Minibinder design against UPF0102 protein GCM10011342_25150

The target is UPF0102 protein GCM10011342_25150 from Alphaproteobacteria, possibly a single domain of it.

Target sequence: MPARLTRQQAERRGRLAESIAALLLRLKGYRILAMRYKARGGEVDIVASRAGILVFVEVKARASHEAGITAVTAQARQRIAVAAERFISHKRLHPVPACRYDLITVRHLTPRHHKNAWRAGD

Starting binder sequence: SELDDLLRSLRGLNRRVRRVLREFLRGLYGGGSVDATIIQAVINVLEAEADESDDDDDKYNLKKLIKKLKKVRKKRKKNEDDDDD

Co-folded model of the target and the binder:
Amino acid sequence: MPARLTRQQAERRGRLAESIAALLLRLKGYRILAMRYKARGGEVDIVASRAGILVFVEVKARASHEAGITAVTAQARQRIAVAAERFISHKRLHPVPACRYDLITVRHLTPRHHKNAWRAGD
Amino acid sequence: SELDDLLRSLRGLNRRVRRVLREFLRGLYGGGSVDATIIQAVINVLEAEADESDDDDDKYNLKKLIKKLKKVRKKRKKNEDDDDD
Repeated sequence: MPARLTRQQAERRGRLAESIAALLLRLKGYRILAMRYKARGGEVDIVASRAGILVFVEVKARASHEAGITAVTAQARQRIAVAAERFISHKRLHPVPACRYDLITVRHLTPRHHKNAWRAGD
Repeated sequence: SELDDLLRSLRGLNRRVRRVLREFLRGLYGGGSVDATIIQAVINVLEAEADESDDDDDKYNLKKLIKKLKKVRKKRKKNEDDDDD
């Protein structure tokens, strides 16, 4: 039986999903550099790093992992790419690190980590 | 205390995992009410990590922590059903 969420419930679920994702990443050895990073023209849920690779992670909480994958639109990917560019610039990262775009889908509080879910320009 | 019991069950985990979980649990308990939904979320993350681990000692100790969290979850569900307020 599917339940409709109020705006507040959906917001709380999203924040919980981001906390789940951050914990999973930290247990895997990632260092969290930023949560809910926002810059002009872009945003991304988590900025993390591991082994010299800078990873921009989007988190989607949906009724299925497949729906979470579908929820990352071309427009969302473009906004994440802008956020990545601005993060690198604002932190004055030299040389520019290798970057990766990951997705974490959360279904019924269960996370799944999709490494290299898309490339810049996809 | 419940938090102290959980923190003691982290012994035996590797140092990085122990540090991450200690910080997370302290933040969770210090940030307000810990309900069954949040506890279930933590269980699910730990199950995913245990499945991926190739260190038998970490698997064993993660499973022990999961068992304790399931008891905490059960207590929260009972309290929700028997709300005295």

Every structure here is predicted, and every statement about binding is inferred from those predictions rather than measured.

The first mutant combines p.Arg16Thr and p.Ala48Val. Arg16, in the binder's second helix, hydrogen-bonds to the backbone of target Arg26 and Leu27 and rests against target Gly29, while Ala48, in its third helix, only grazes target Leu24. Predicted affinity rises, and this mutant becomes the incumbent, the design that receives further edits until another beats it. Thr16 gives up the hydrogen bonds, but Val48 settles against target Leu24 and Pro111. The added nonpolar contact plausibly drives the gain, though the edits are not tested separately.

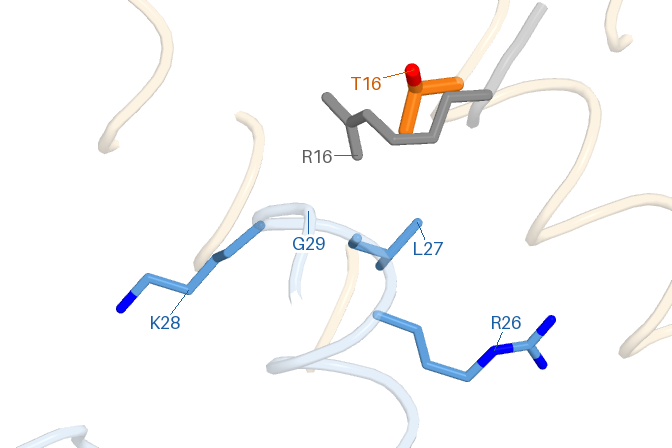
Binder edit p.Arg16Thr near target Arg26, Leu27, Lys28 and Gly29, with the old side chain gray, the new one orange and target residues blue. Here and below, any dashes link polar atoms that lie close in one sampled model; the discussion ignores those that don't recur across predictions.

Next come p.Asp35Glu, p.Ala41Pro and p.Glu49Asp. Binder loop residue Asp35 has no stable contact in the incumbent. In the third helix, Ala41 meets target Ile20 and Leu109, and Glu49 meets target Leu27. Computed binding goes down sharply. The edited positions keep their partners, but binder Gln40 loses target Leu109. Proline lacks the backbone hydrogen that a helix needs, so distortion around position 41 is a likely cause.

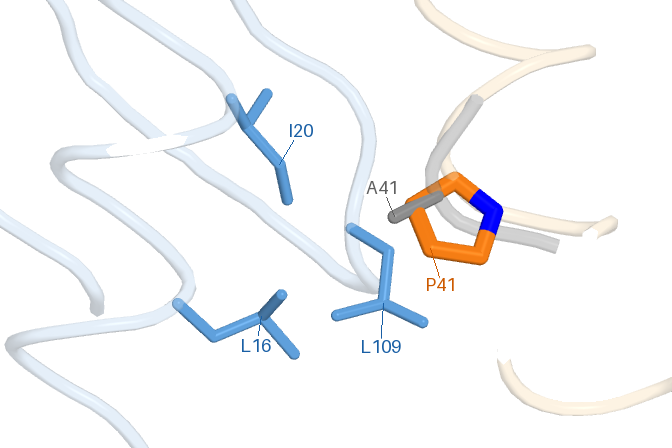
Binder edit p.Ala41Pro beside target Leu16, Ile20 and Leu109.

Another mutant carries p.Val20Asp, p.Leu46Phe and p.Glu49Val. Val20, in the binder's second helix, lies against target Arg26 and Leu27, a leucine that binder Leu46 brushes and Glu49 contacts. The result is a predicted loss. Asp20 and Val49 keep the old contacts and Phe46 engages target Leu27, but binder Leu21 loses that residue and Val45 loses target Ile20. New contacts from binder Phe24 to target Ser19 and binder Leu28 to target Leu16 apparently do not compensate. A carboxylate beside the target's leucine may be costly, even with an arginine nearby.

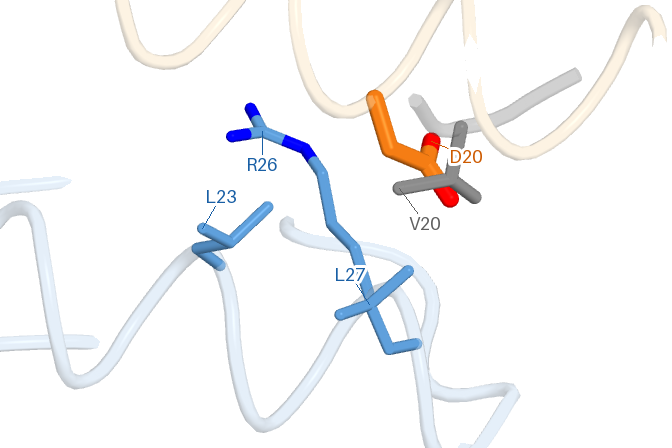
Binder edit p.Val20Asp with target Leu23, Arg26 and Leu27.

The edits p.Leu46Ile and p.Val48Asp both sit in the binder's third helix, where Leu46 skims target Leu27 and Val48 rests on target Leu24 and Pro111. They are predicted to weaken binding greatly. Ile46 has no lasting contact, Asp48 loses target Pro111, and binder Asn44 drops its hydrogen bond to the backbone of target His108. The cost of pulling a charge out of water onto a nonpolar patch probably contributes.

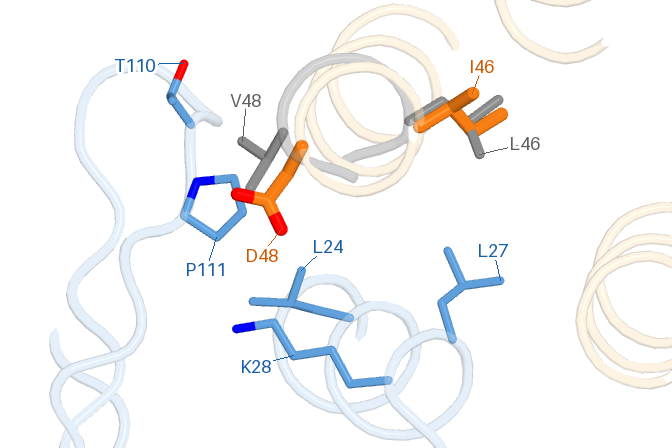
Binder edits p.Val48Asp and p.Leu46Ile near target Leu24, Leu27, Lys28, Thr110 and Pro111.

In the binder's second helix, p.Val20Gly, p.Glu23Gln and p.Phe24Met go in together. Val20 contacts target Arg26 and Leu27, Glu23 forms a salt bridge with target Arg26, and Phe24 leans on target Leu23. Predicted affinity falls steeply. Met24 still reaches target Leu23, but Gly20 hardly meets the target, neutral Gln23 cannot form the bridge, and binder Asn44 loses its packing against target Thr110. Lost packing, lost charge pairing and glycine's poor fit to helices could all matter.

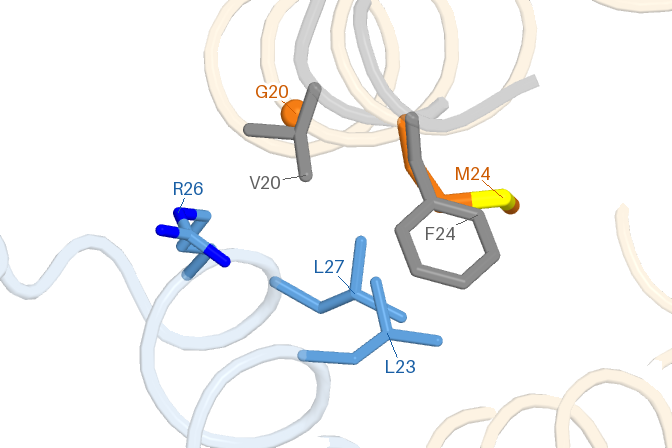
Binder edits p.Val20Gly and p.Phe24Met with target Leu23, Arg26 and Leu27.

A chemically conservative pair follows, p.Leu21Ile and p.Val45Leu. Binder Leu21 touches target Leu27, and binder Val45 nestles among target Ile20, Leu23, Leu24 and Pro111. The predicted loss is large. The model cannot place this binder with confidence, so its contacts are unknown. Leucine may be too long for the space around position 45, although the changed branching at 21 could also be responsible.

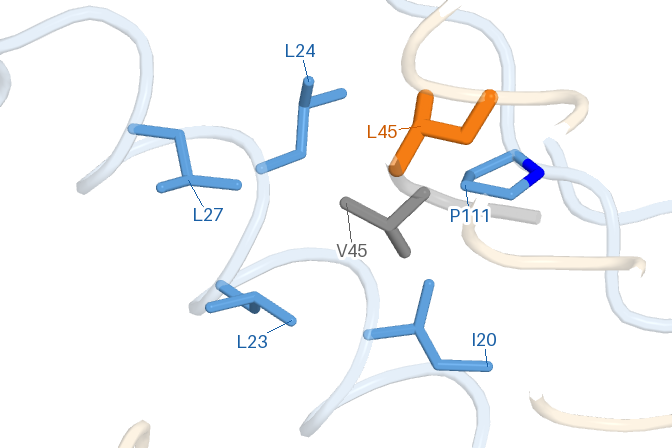
Binder edit p.Val45Leu among target Ile20, Leu23, Leu24, Leu27 and Pro111.

With p.Val20Met, p.Glu23Ala and p.Phe24His, the changes fall on the binder's contact with target Arg26 and Leu27, its salt bridge to that arginine, and its contact with target Leu23, respectively. Computed binding goes far down. Met20 keeps valine's partners and adds target Leu23, which His24 also touches, while Ala23 makes no stable contact. The missing salt bridge is the most visible deficit, and extra packing does not appear to replace it.

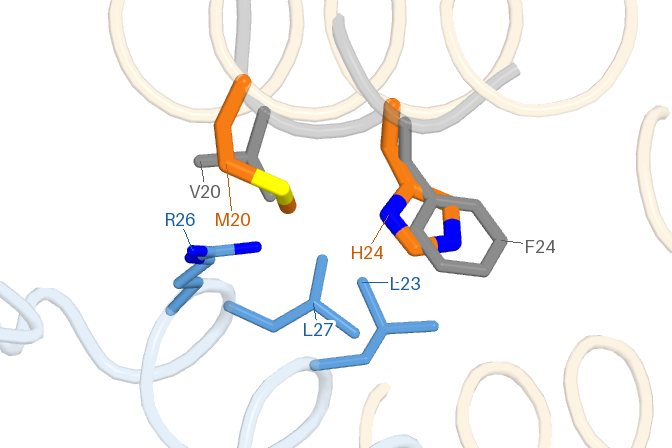
Binder edits p.Val20Met and p.Phe24His facing target Leu23, Arg26 and Leu27.

The next mutant pairs p.Val48Ile with p.Asp85Thr. Binder Val48 sits against target Leu24 and Pro111, whereas Asp85, at the binder's C terminus, has no regular partner. The pair is predicted to diminish binding. Ile48 holds only target Pro111, and Thr85 stays unengaged. Binder Thr37 picks up target Leu109, but Asn44 loses its bond to target His108 and its packing against target Thr110, and Val45 loses target Ile20. The extra methyl group at 48 may nudge the helix out of its seat.

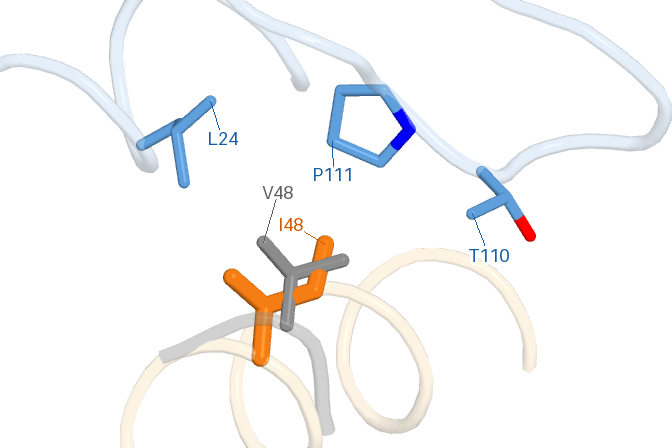
Binder edit p.Val48Ile beside target Leu24, Thr110 and Pro111.

Along the binder's third helix, p.Asn44Ser, p.Val48Ile and p.Glu52Asp are combined. Asn44 hydrogen-bonds to the backbone of target His108 and Leu109 and to target Thr110, and nestles against the latter two. Val48 meets target Leu24 and Pro111, and Glu52 grazes target Lys28. Predicted affinity falls a long way. Ile48 keeps valine's partners this time, but Ser44 only skims target Thr110 and Asp52 has no stable contact. Serine is probably too short to stand in for an amide that can both donate and accept hydrogen bonds.

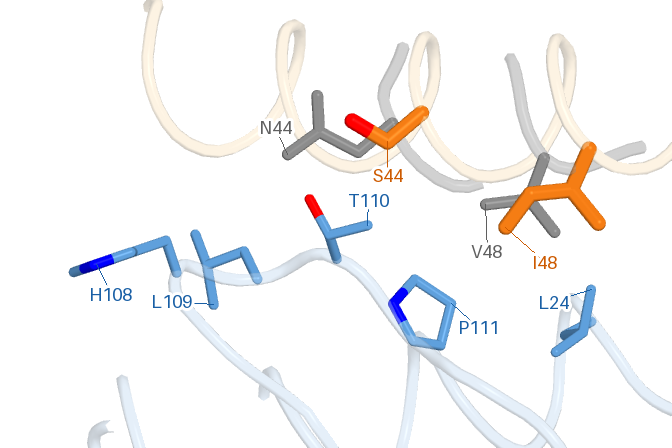
Binder edits p.Asn44Ser and p.Val48Ile with target Leu24, His108, Leu109, Thr110 and Pro111.

The edits p.Val20Ala, p.Glu23Asp and p.Ala41Lys span both contacting helices. Binder Val20 and Glu23 engage target Arg26, Val20 also touches target Leu27, and Ala41 faces target Ile20 and Leu109. A large predicted loss follows, and no reliable placement emerges. A long, charged lysine seems ill suited to alanine's nonpolar niche, but the shortened side chains at 20 and 23 may share the blame.

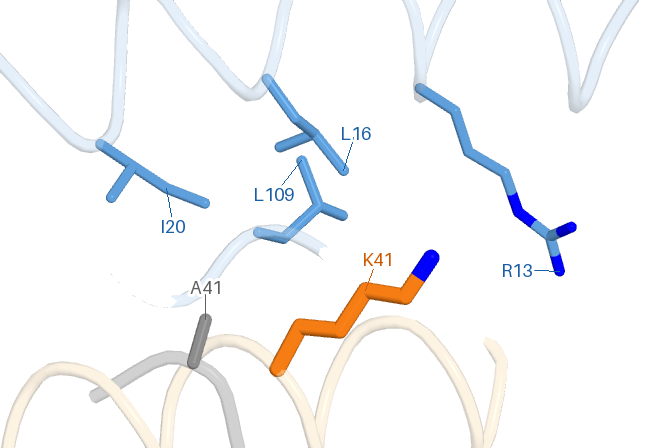
Binder edit p.Ala41Lys near target Arg13, Leu16, Ile20 and Leu109.

Another set is p.Glu23Met, p.Val45Asn and p.Leu46Ala. Binder Glu23 pairs with target Arg26, Val45 fills the patch formed by target Ile20, Leu23, Leu24 and Pro111, and Leu46 brushes target Leu27. These edits are predicted to weaken binding severely. The binder's position is again uncertain. On chemical grounds, methionine cannot form the salt bridge, and asparagine would bring a polar amide into a greasy site.

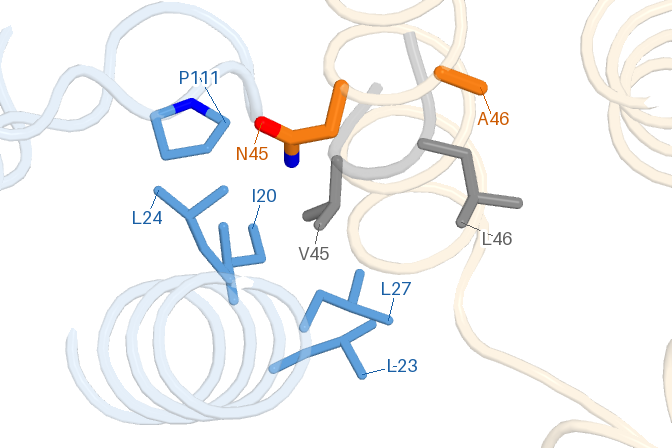
Binder edits p.Val45Asn and p.Leu46Ala, with the mutant laid onto the incumbent's pose, near target Ile20, Leu23, Leu24, Leu27 and Pro111.

Larger aromatic side chains arrive with p.Leu21Tyr and p.Phe24Trp, where binder Leu21 contacts target Leu27 and Phe24 contacts target Leu23. Computed binding goes down substantially. Tyr21 reaches both target leucines, while Trp24 makes only glancing contact with target Leu23. The bulky rings may compete for the same space.

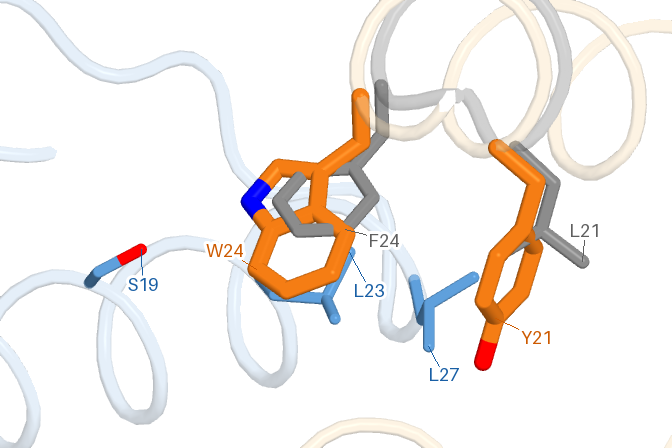
Binder edits p.Leu21Tyr and p.Phe24Trp by target Ser19, Leu23 and Leu27.

The following mutant has p.Val20Ile, p.Asn44Thr and p.Glu52Asn. Binder Val20 rests on target Arg26 and Leu27, Asn44 hydrogen-bonds to the target loop at His108 and Leu109 and to target Thr110, and Glu52 skims target Lys28. Predicted affinity falls markedly. Ile20 keeps valine's partners, Thr44 touches target Thr110 without the hydrogen bonds, and Asn52 is unengaged. The binder shifts: its Thr37 and Ile38 gain target Leu109 and Leu16 respectively, while its Gln40 loses target Leu109 and its Val48 loses target Pro111. As with serine, this suggests that a short hydroxyl side chain cannot anchor the helix here.

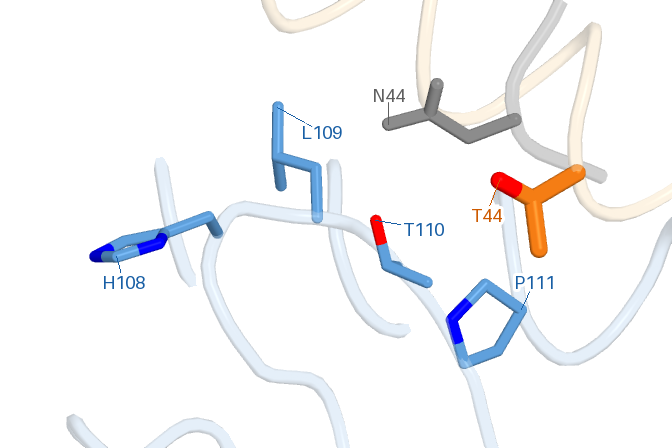
Binder edit p.Asn44Thr against target His108, Leu109, Thr110 and Pro111.

Next, p.Leu21Arg, p.Phe24Tyr and p.Val48Ala alter the binder's contacts with target Leu27, with target Leu23, and with target Leu24 and Pro111, respectively. The combination is predicted to diminish binding heavily, and it yields no trustworthy pose. Returning to Ala48 presumably gives up the packing that valine added, and a charge at 21 may sit poorly against the target's leucine.

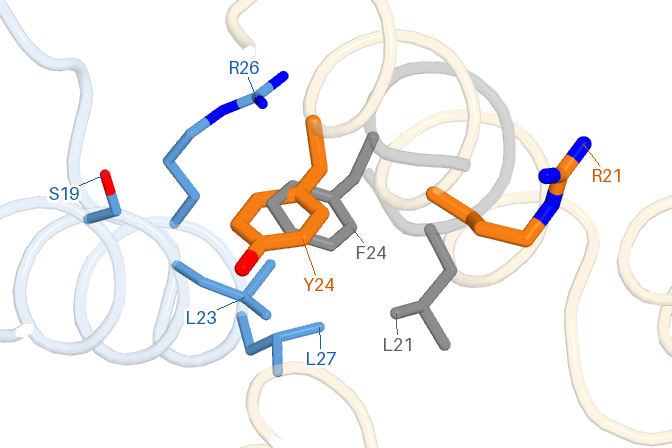
Binder edits p.Phe24Tyr and p.Leu21Arg, with the mutant laid onto the incumbent's pose, near target Ser19, Leu23, Arg26 and Leu27.

The set p.Glu23Ala, p.Phe24Leu and p.Gln40Met replaces binder residues that engage target Arg26, Leu23 and Leu109, in that order. The predicted loss is steep. Leu24 of the binder still meets target Leu23, but neither Ala23 nor Met40 holds a partner, and the pose moves. Losing contacts on both helices may leave the binder poorly located.

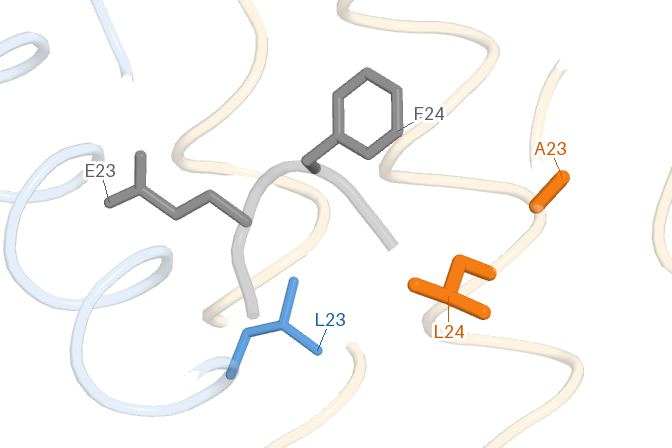
Binder edits p.Phe24Leu and p.Glu23Ala at target Leu23, with the old binder laid onto the new pose.

A further mutant brings together p.Val17Tyr, p.Phe24Arg and p.Ile39Leu. In the binder's second helix, Val17 grazes target Leu27 and Phe24 leans on target Leu23, while Ile39, in the third, has no stable target contact. The edits are predicted to boost binding, and all three pass into the new incumbent. Tyr17 lies against target Leu27, Arg24 keeps target Leu23, and Leu39 remains unengaged. Binder Thr37 gains target Leu109, though Ala41 loses it and Val45 loses target Ile20. Tyrosine's longer reach may help, and arginine's aliphatic stem can plausibly replace the ring, but no edit can be credited alone.

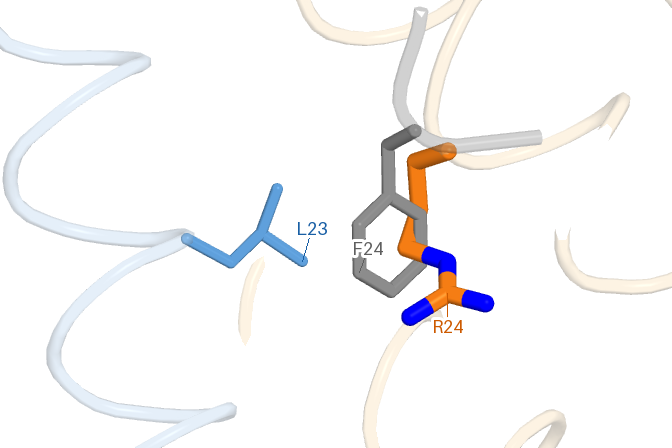
Binder edit p.Phe24Arg beside target Leu23.

On this new incumbent, p.Glu23Leu and p.Glu49Trp replace the binder glutamates that pair with target Arg26 and touch target Leu27, respectively. Computed binding goes down sharply. Trp49 covers target Leu27 and Lys28, but the binder's new Leu23 finds no lasting partner. Once more, added surface seems not to make up for the salt bridge, though tryptophan's bulk could carry its own cost.

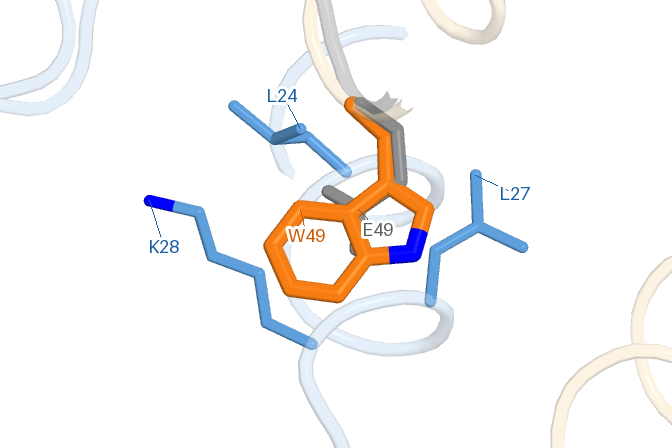
Binder edit p.Glu49Trp near target Leu24, Leu27 and Lys28.

The best design overall carries p.Arg16Thr, p.Val17Tyr, p.Phe24Arg, p.Ile39Leu and p.Ala48Val. Its predicted binding is far stronger than the starting design's, and its interface is modelled with confidence, including a salt bridge from binder Glu52 to target Lys28.

Final binder sequence: SELDDLLRSLRGLNRTYRRVLRERLRGLYGGGSVDATILQAVINVLEVEADESDDDDDKYNLKKLIKKLKKVRKKRKKNEDDDDD

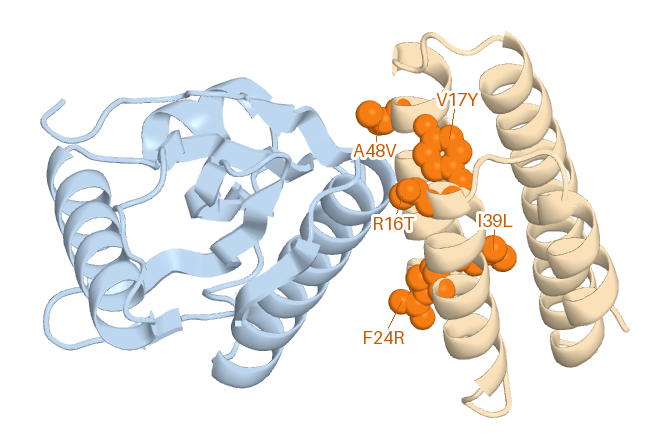
The whole final complex, with the target pale blue, the binder pale orange and side chains that differ from the start shown as orange spheres.

The predictions favor a binder that covers the target's nonpolar Ile20, Leu23, Leu24, Leu27 and Pro111 with closely fitted side chains. On the binder, that means alanine at 41, valine at 45 and 48, and Tyr17, Val20, Leu21 and Glu49 around target Leu27, with Thr37 and Gln40 against target Leu109. Position 24 needs no ring to reach target Leu23, since arginine serves in the best design.

The favored polar anchors are binder Asn44, bonded to target His108, Leu109 and Thr110, and binder Glu23, paired with target Arg26. Every mutant that changes either shows a large predicted loss, though always alongside other edits. With the same caveat, the predictions argue against proline or lysine at 41, larger or polar residues at 45 and 48, and trading these anchors for extra nonpolar contact.